# Tuning an antibody Fv against a VOC domain-containing protein

The target is a VOC domain-containing protein from Actinomycetes.

Target sequence: MPPQMKLSAITLDCPDPPALAAFYQRATGLEPHPKSDAHFAALRDGDGLFLGFQRVDDYRAPRWPEQTVPQQFHLDFDVDDLDEAEAWLLDLGASRPQYQPQQDRWRVLLDPAGHPFCLVATG

Starting Fv, numbered sequentially along each chain: VH: EVQLVQSGAEVKKPGASVKVSCKASGYSLTNPVMHWVRQAPGQGLEWIGGIAASTGFAYYRRKFQGRVTMTADTSTSTVYMELSSLRSEDTAVYYCARHPPVSAGSPENSFYWGQGTLVTVSS VL: DVQVTQSPSSLSASVGDRVTITCRSSQSSKNKNGIILVSWYLHKPGKAPQLLIYDASKRASGVPDRFSGSGSGTDFTLTISSLQPEDFATYYCLQHQKLRVTFGQGTKVEIK

Folding the sequences together gives this model.
């Protein structure tokens, strides 16, 4: 029998865990973990996965779509309206790379630490 | 260091239209959502709407729906607000405003404001 | 559209008084439409509005500690613990619900 394992968290590297956590909290409504500090912050969806943010000194942001500093992993978020969601996340501090491979079906944005993430239309 | 410079004061007759410009000068900003706010004499601040320049997505307060159009020219870093079918109640100072993006280490959400444009509607 | 109501619409106070201004939203800050961002601004005629409080309770840079914000859900409060001469102004709560912005109608604080 394989060992019992449960995926408990996904952690993003960043220069400022509280700031990146605040961005995702405002974007998603996920709840802050009470033991967050300057070195590590986390958000939780009830009993689900933690979304973690870990401080890395000498942080180098990803360069998407290039591979000079490749993305770590990227998050996907389902949204009702791509244009409205994109505008909102830009207002919160995301940025939009020029390259958009399928902009009618999904949008690629960069979070404040430079991680690419996708907005995916559900309707 | 970001400055929002608006077009000059305007005097209009009822039924006319007015188009106010707002140019961001200084550094190019990655994620400008530009809001428009007005203040009539003796009244409070009133949000009119906003535009995400990167997509051209505009969204308006219901009260102004059908009378207001917001557009952006990214090549000149300028946004425009056009208000049609002017009435004496539209006499106000019109402001463009934006907040700095949330960046690493700064969760502050404050508006930067243009200098205001007085629009006077008189018969 | 979200409706935001401030109370009182005006008040008279003396230097040194404690002043409390409330802001009530027609929608909760933790509803199904996401997080609502609440800010408090000070506005004097002829000047741009000045940010005092963001995220309901955090003071903006350079804002004196006599200003504090509190609240959650639909009810938010700005408190000035000891009113100073420069504090006579109109105060606005501002609410972001996603892209939409709503100002309260304002509270004019006047010298007694």
């Amino acid at each position: 029998m394989p060992p019992q394992m449960k995926l408990s968290a996904i952690t993003l590297d960043c220069p400022d865990p509280p700031a990146l956590a605040a961005f995702y909290q405002r974007a998603t409504g996920l709840e802050p973990h009470p033991k967050s500090d300057a070195h590590f912050a986390a958000l939780r969806d009830g009993d689900g996965l933690f979304l973690g943010f870990q401080r890395v000194d000498d942080y180098r942001a990803p360069r998407w779509p290039e591979q000079t500093v490749p993305q770590q992993f990227h998050l996907d978020f389902d949204v009702d309206d791509l244009d409205e969601a994109e505008a909102w996340l830009l207002d919160l501090g995301a940025s939009r790379p020029q390259y958009q491979p399928q902009q009618d079906r999904w949008r690629v944005l960069l979070d404040p630490a430079g991680h690419p993430f996708c907005l995916v239309a559900t309707g | 260091e970001v400055q929002l410079v608006q077009s000059g004061a305007e005097v209009k007759k009822p039924g006319a239209s007015v188009k106010v410009s707002c140019k961001a000068s200084g550094y190019s900003l990655t994620n400008p959502v530009m809001h428009w706010v007005r203040q009539a004499p003796g009244q409070g601040l009133e949000w009119i709407g906003g535009i995400a320049a990167s997509t051209g997505f505009a969204y308006y307060r219901r009260k102004f729906q059908g009378r207001v159009t917001m557009t952006a020219d990214t090549s000149t870093s300028t946004v425009y607000m056009e208000l049609s079918s002017l009435r004496s109640e539209d006499t106000a100072v019109y402001y463009c405003a934006r907040h700095p993006p949330v960046s690493a280490g700064s969760p502050e959400n404050s508006f930067y404001w243009g200098q205001g444009t007085l629009v006077t509607v008189s018969s | 559209d979200v409706q935001v109501t401030q109370s009182p619409s005006s008040l008279s106070a003396s230097v040194g008084d404690r002043v409390t201004i409330t802001c009530r939203s027609s929608q909760s800050s933790k509803n199904k439409n996401g997080i609502i961002l609440v800010s408090w601004y000070l506005h004097k005629p002829g000047k741009a509005p000045q940010l005092l409080i963001y995220d309901a309770s955090k003071r903006a840079s350079g804002v004196p500690d006599r200003f504090s914000g509190s609240g959650s859900g639909t009810d938010f409060t700005l408190t000035i613990s000891s009113l100073q001469p420069e504090d006579f102004a109109t105060y606005y709560c501002l609410q972001h619900q996603k892209l939409r912005v709503t100002f309260g109608q304002g509270t004019k604080v006047e010298i007694k």

All structures and binding outcomes here are computer predictions, not measurements.

## Light-chain L99→E

The starting Fv is the first template. Its light-chain L99, in CDR-L3, rests against target E84, A87 and W88. L99→E is predicted to leave the Fv a far weaker binder.

The mutant cannot be placed reliably on the target, so its contacts are unknown. Glutamate probably gives up a hydrophobic fit while bringing negative charge close to target E84.

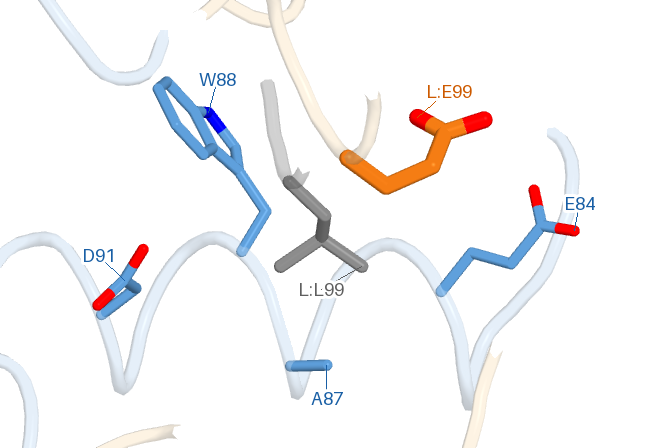
Light-chain L99→E, with the old side chain gray, the new one orange, and target E84, A87, W88 and D91 blue. The close-ups each come from a single predicted structure, whose polar contacts are dashed; the description keeps to bonds found in a majority of the models.

## Heavy-chain P107→E

Heavy-chain P107, in CDR-H3, hydrogen-bonds through its backbone to target R26. Carrying P107→E, the Fv is expected to attach less firmly.

No dependable binding geometry emerges. Although glutamate could in principle pair with arginine, proline's rigidity may matter more, holding the backbone in position for the hydrogen bond.

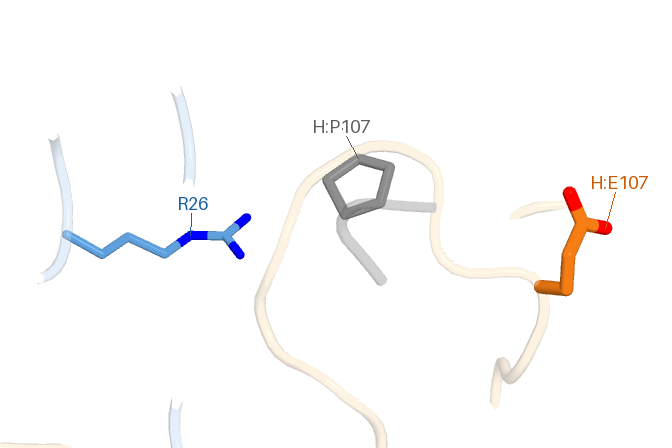
Heavy-chain P107→E near target R26, with the mutant overlaid on the template's pose.

## Light-chain L99→F

Phenylalanine now replaces the CDR-L3 leucine that meets target E84, A87 and W88. Predicted affinity after light-chain L99→F is reduced.

The modelled complex is again too uncertain to read. Since both an acid and an aromatic ring do worse than leucine, the site seems to select for shape as well as hydrophobicity.

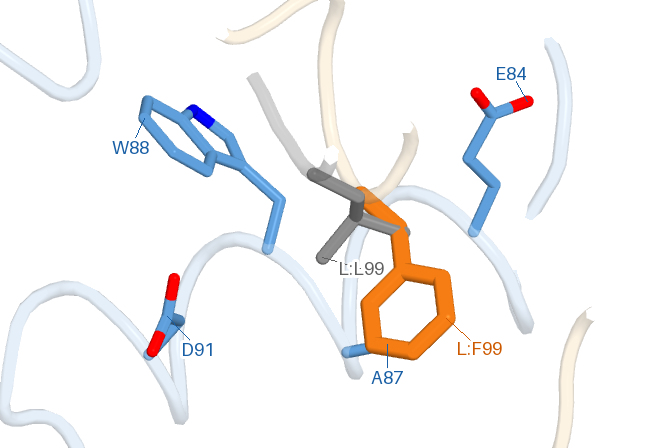
Light-chain L99→F beside target E84, A87, W88 and D91.

## Heavy-chain V102→I

Heavy-chain V102, in CDR-H3, only grazes target L92, G93 and P112. V102→I leaves the Fv an about equally good binder in the prediction, so the template keeps valine.

Isoleucine lies against target R26 and L92, but heavy-chain H99 loses its hydrogen bond and packing with target D91. The gains and losses may cancel.

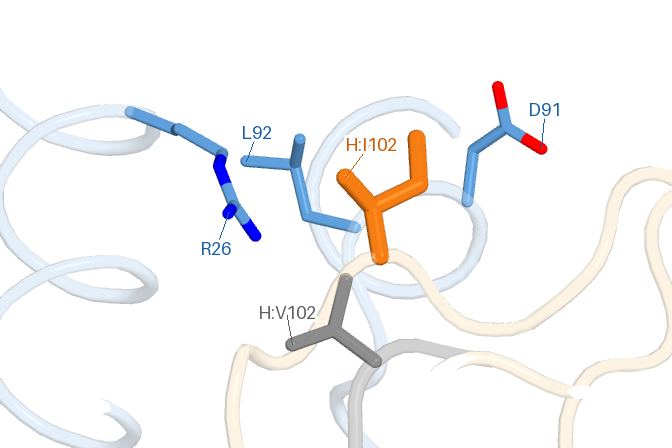
Heavy-chain V102→I with target R26, D91 and L92.

## Heavy-chain V33→A

Heavy-chain V33, in CDR-H1, sits against target D91. With V33→A, the Fv is predicted to attach about as firmly, and valine stays.

Alanine makes a backbone hydrogen bond to target D91, while heavy-chain H99 loses its packing there. The new bond may offset the smaller side chain.

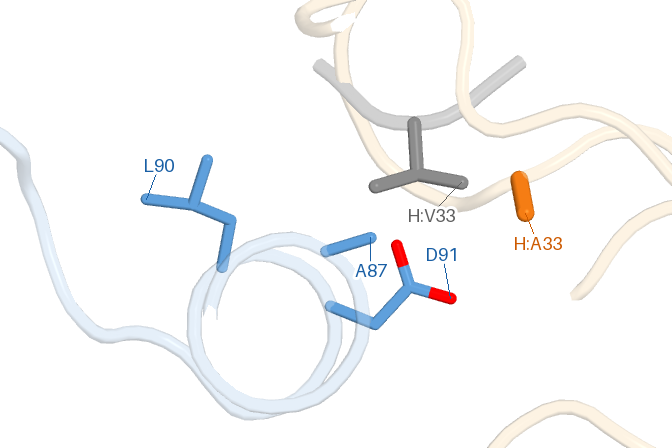
Heavy-chain V33→A with target A87, L90 and D91.

## Heavy-chain V102→G

This mutation removes the CDR-H3 side chain that skims target L92, G93 and P112. Computed affinity after heavy-chain V102→G is essentially unchanged, and the template stands.

The Fv settles into a different position, with the glycine backbone hydrogen-bonded to target R26. Tolerance of both isoleucine and glycine suggests that this side chain contributes little.

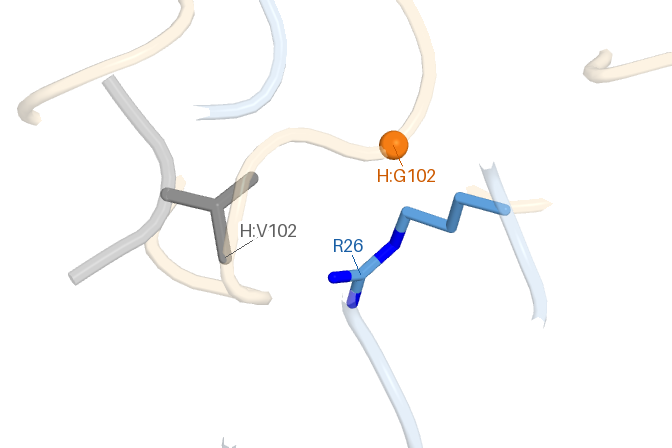
Heavy-chain V102→G near target R26, with the template overlaid on the mutant's pose.

## Light-chain H96→K

Light-chain H96, in CDR-L3, makes only marginal contact with target D91. H96→K makes the Fv a stronger predicted binder, and this mutant becomes the template.

Lysine forms a salt bridge with target D91. Longer than histidine and more reliably charged, it is well suited to reaching the carboxylate, which apparently outweighs a lost contact between light-chain I35 and target G29.

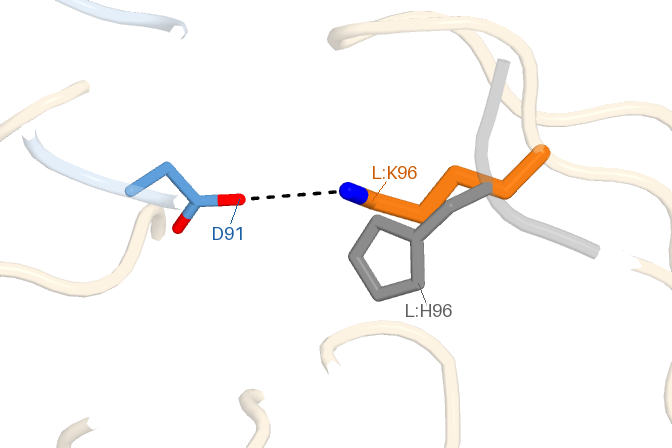
Light-chain H96→K with target D91.

## Light-chain K30→R

Light-chain K30, in CDR-L1, lies against target E31 and forms a salt bridge with it. Carrying K30→R, the Fv is expected to hold on with similar firmness, so lysine is retained.

Arginine only brushes target Q25 and E31, while heavy-chain E108 gains contact with target R26. Either the salt bridge is worth little or the new contact compensates.

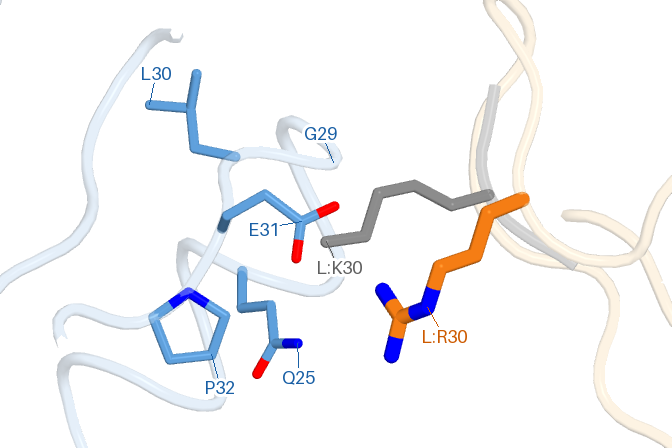
Light-chain K30→R with target Q25, G29, L30, E31 and P32.

## Heavy-chain N109→Y

Heavy-chain N109, in CDR-H3, has no consistent partner on the target. Predicted affinity after N109→Y is improved, and the tyrosine joins light-chain K96 in the template.

Tyrosine presses against target R26 and L92 and hydrogen-bonds to the backbone of target D91. Its large ring and polar tip probably span a gap that asparagine cannot.

Elsewhere, heavy-chain V102 meets target P112, and the backbone bond from heavy-chain P107 to target R26 is seen again. Light-chain I35 trades target Q25 for T28, light-chain K30 loses its bridge to target E31, and light-chain K98 leaves target W88.

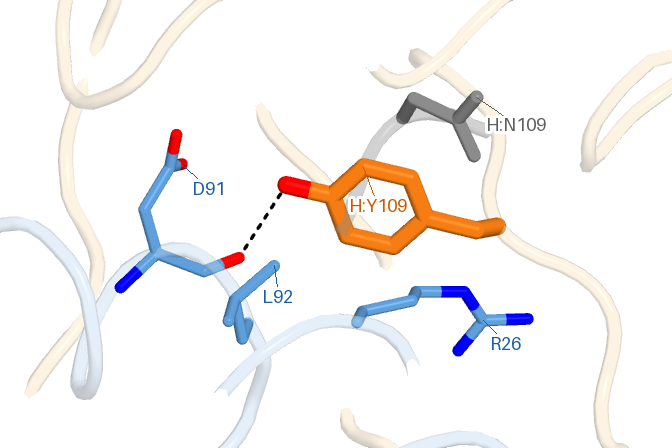
Heavy-chain N109→Y with target R26, D91 and L92, the previous template overlaid on the mutant's pose.

## Heavy-chain F57→Y

Heavy-chain F57, in CDR-H2, covers target D83, E84 and A87. F57→Y yields a binder predicted to be about as good, and it is not carried forward.

Tyrosine touches the same helical residues, which suggests that the ring does the work and the hydroxyl adds little.

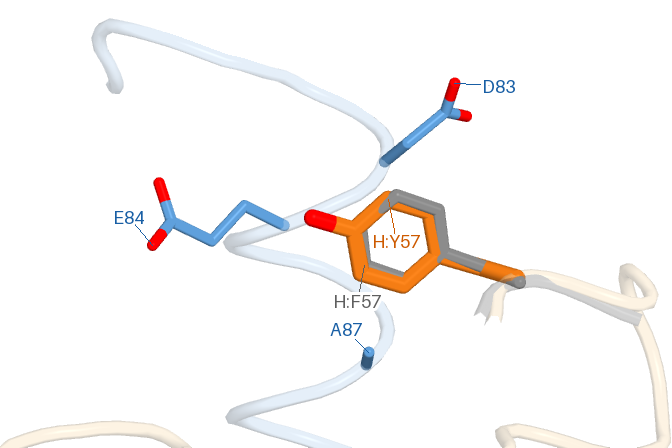
Heavy-chain F57→Y with target D83, E84 and A87.

## Heavy-chain S106→I

Heavy-chain S106, in CDR-H3, lightly contacts target D16 and A19. With S106→I, the Fv is predicted to attach less firmly.

Isoleucine finds no lasting partner. Light-chain I35 loses target T28, while light-chain K98 regains target W88. These contacts do not clearly explain the result, though a bulky hydrophobic residue may suit this loop poorly.

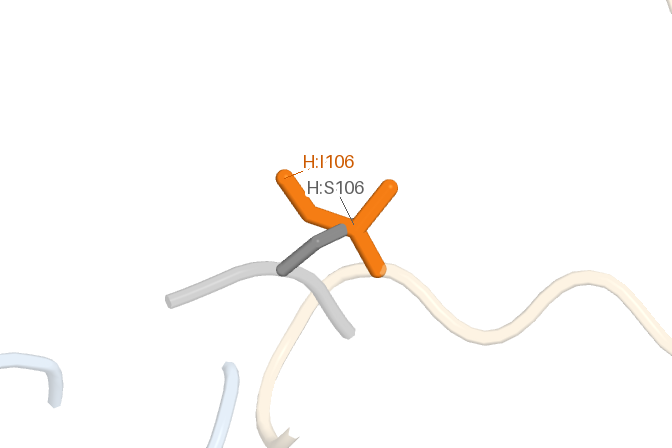
Heavy-chain S106→I, with no target residue near enough to draw.

## Light-chain D55→P

Light-chain D55, in CDR-L2, forms a salt bridge with target R26. Modelled affinity after D55→P is greatly reduced.

A backbone hydrogen bond to target R26 replaces the bridge, and the Fv repositions. Heavy-chain P107 and Y109 lose their hydrogen bonds to the target, and light-chain I35 loses target T28. New contacts, from heavy-chain S54 to target E86 and R96 and from light-chain K96 to target D91, do not make up the difference. The missing charge is a likely cause, and proline may also distort the loop.

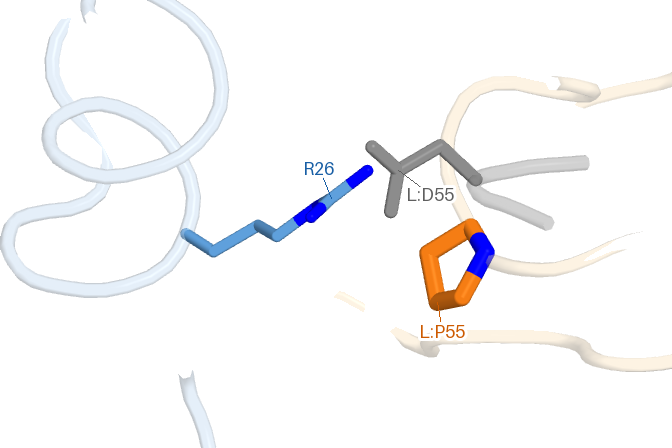
Light-chain D55→P near target R26, with the template overlaid on the mutant's pose.

## Heavy-chain V33→H

In the current template, heavy-chain V33 nestles against target L90 and D91. V33→H leaves the Fv a far weaker predicted binder.

Histidine contacts target A87 and D91 and hydrogen-bonds to the A87 backbone, but the Fv moves. Heavy-chain H99 gains a hydrogen bond to target D91, whereas heavy-chain H35 and Y109 lose theirs. The larger ring probably crowds the site and upsets the network around that aspartate.

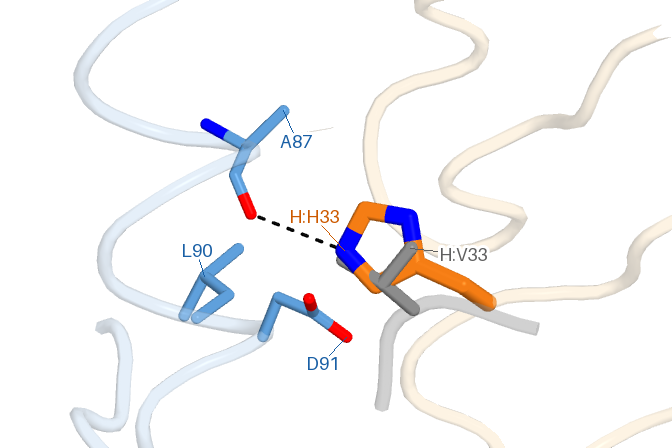
Heavy-chain V33→H with target A87, L90 and D91.

## Heavy-chain V33→A on the updated template

Alanine again replaces heavy-chain V33, which now touches target L90 as well as D91. Carrying V33→A, this Fv is expected to attach less firmly.

Alanine contacts target D91 and bonds to it through the backbone, but does not reach target L90. Light-chain L99 also loses target E84, while light-chain K98 picks up target W88. The same mutation was neutral earlier, perhaps because valine then had less packing to lose.

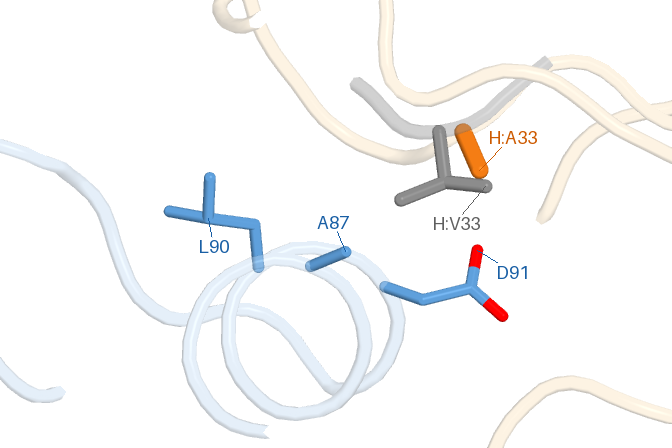
Heavy-chain V33→A beside target A87, L90 and D91.

## Heavy-chain P32→S

Heavy-chain P32, in CDR-H1, makes no sustained contact with the target. Predicted affinity after P32→S is improved, and the mutant becomes the template.

Serine itself just brushes target L90, but heavy-chain S54, in CDR-H2, now hydrogen-bonds to target E86 and leans on target R96. The benefit is probably indirect: removing proline may let the neighboring loops settle closer to the target.

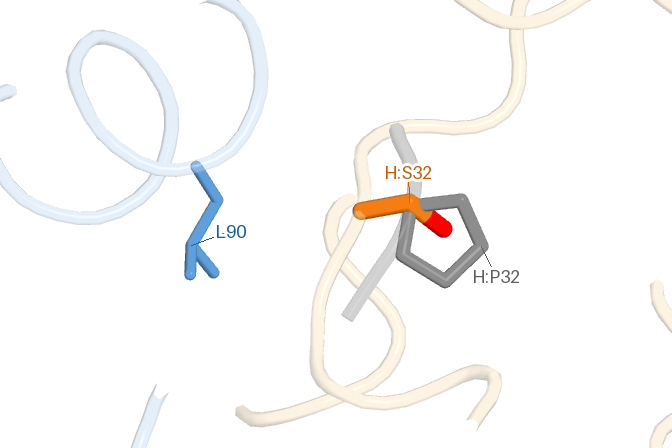
Heavy-chain P32→S with target L90.

## The final Fv and what the target favors

The best design combines light-chain H96→K with heavy-chain N109→Y and P32→S. It is predicted to bind far better than the starting Fv, through a confidently modelled interface.

Final sequence: VH: EVQLVQSGAEVKKPGASVKVSCKASGYSLTNSVMHWVRQAPGQGLEWIGGIAASTGFAYYRRKFQGRVTMTADTSTSTVYMELSSLRSEDTAVYYCARHPPVSAGSPEYSFYWGQGTLVTVSS VL: DVQVTQSPSSLSASVGDRVTITCRSSQSSKNKNGIILVSWYLHKPGKAPQLLIYDASKRASGVPDRFSGSGSGTDFTLTISSLQPEDFATYYCLQKQKLRVTFGQGTKVEIK

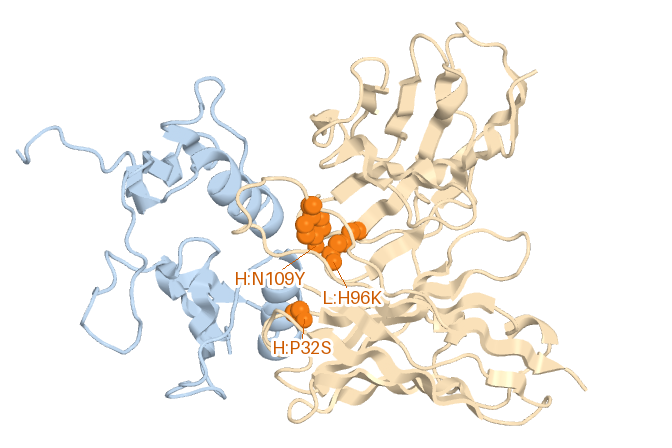
The final complex, with the target pale blue, the Fv pale orange and the mutated side chains as orange spheres.

The predictions favor a binder organized around target D91 and R26. Target D91 suits a long, positive side chain at light-chain 96, supported by a hydrogen bond from heavy-chain H35. Target R26 suits an acid at light-chain 55 and a backbone bond from proline at heavy-chain 107. Tyrosine at heavy-chain 109 reaches both target residues.

Along the target helix bearing E84, A87 and W88, the predictions favor leucine at light-chain 99 and a compact valine at heavy-chain 33, and accept phenylalanine or tyrosine at heavy-chain 57. Serine is preferred to proline at heavy-chain 32, while heavy-chain 102 tolerates different sizes and light-chain 30 takes lysine or arginine.

The predictions most strongly disfavor glutamate at light-chain 99, proline at light-chain 55 and histidine at heavy-chain 33. They also argue against phenylalanine at light-chain 99, isoleucine at heavy-chain 106, glutamate at heavy-chain 107 and, once light-chain K96 and heavy-chain Y109 are in place, alanine at heavy-chain 33.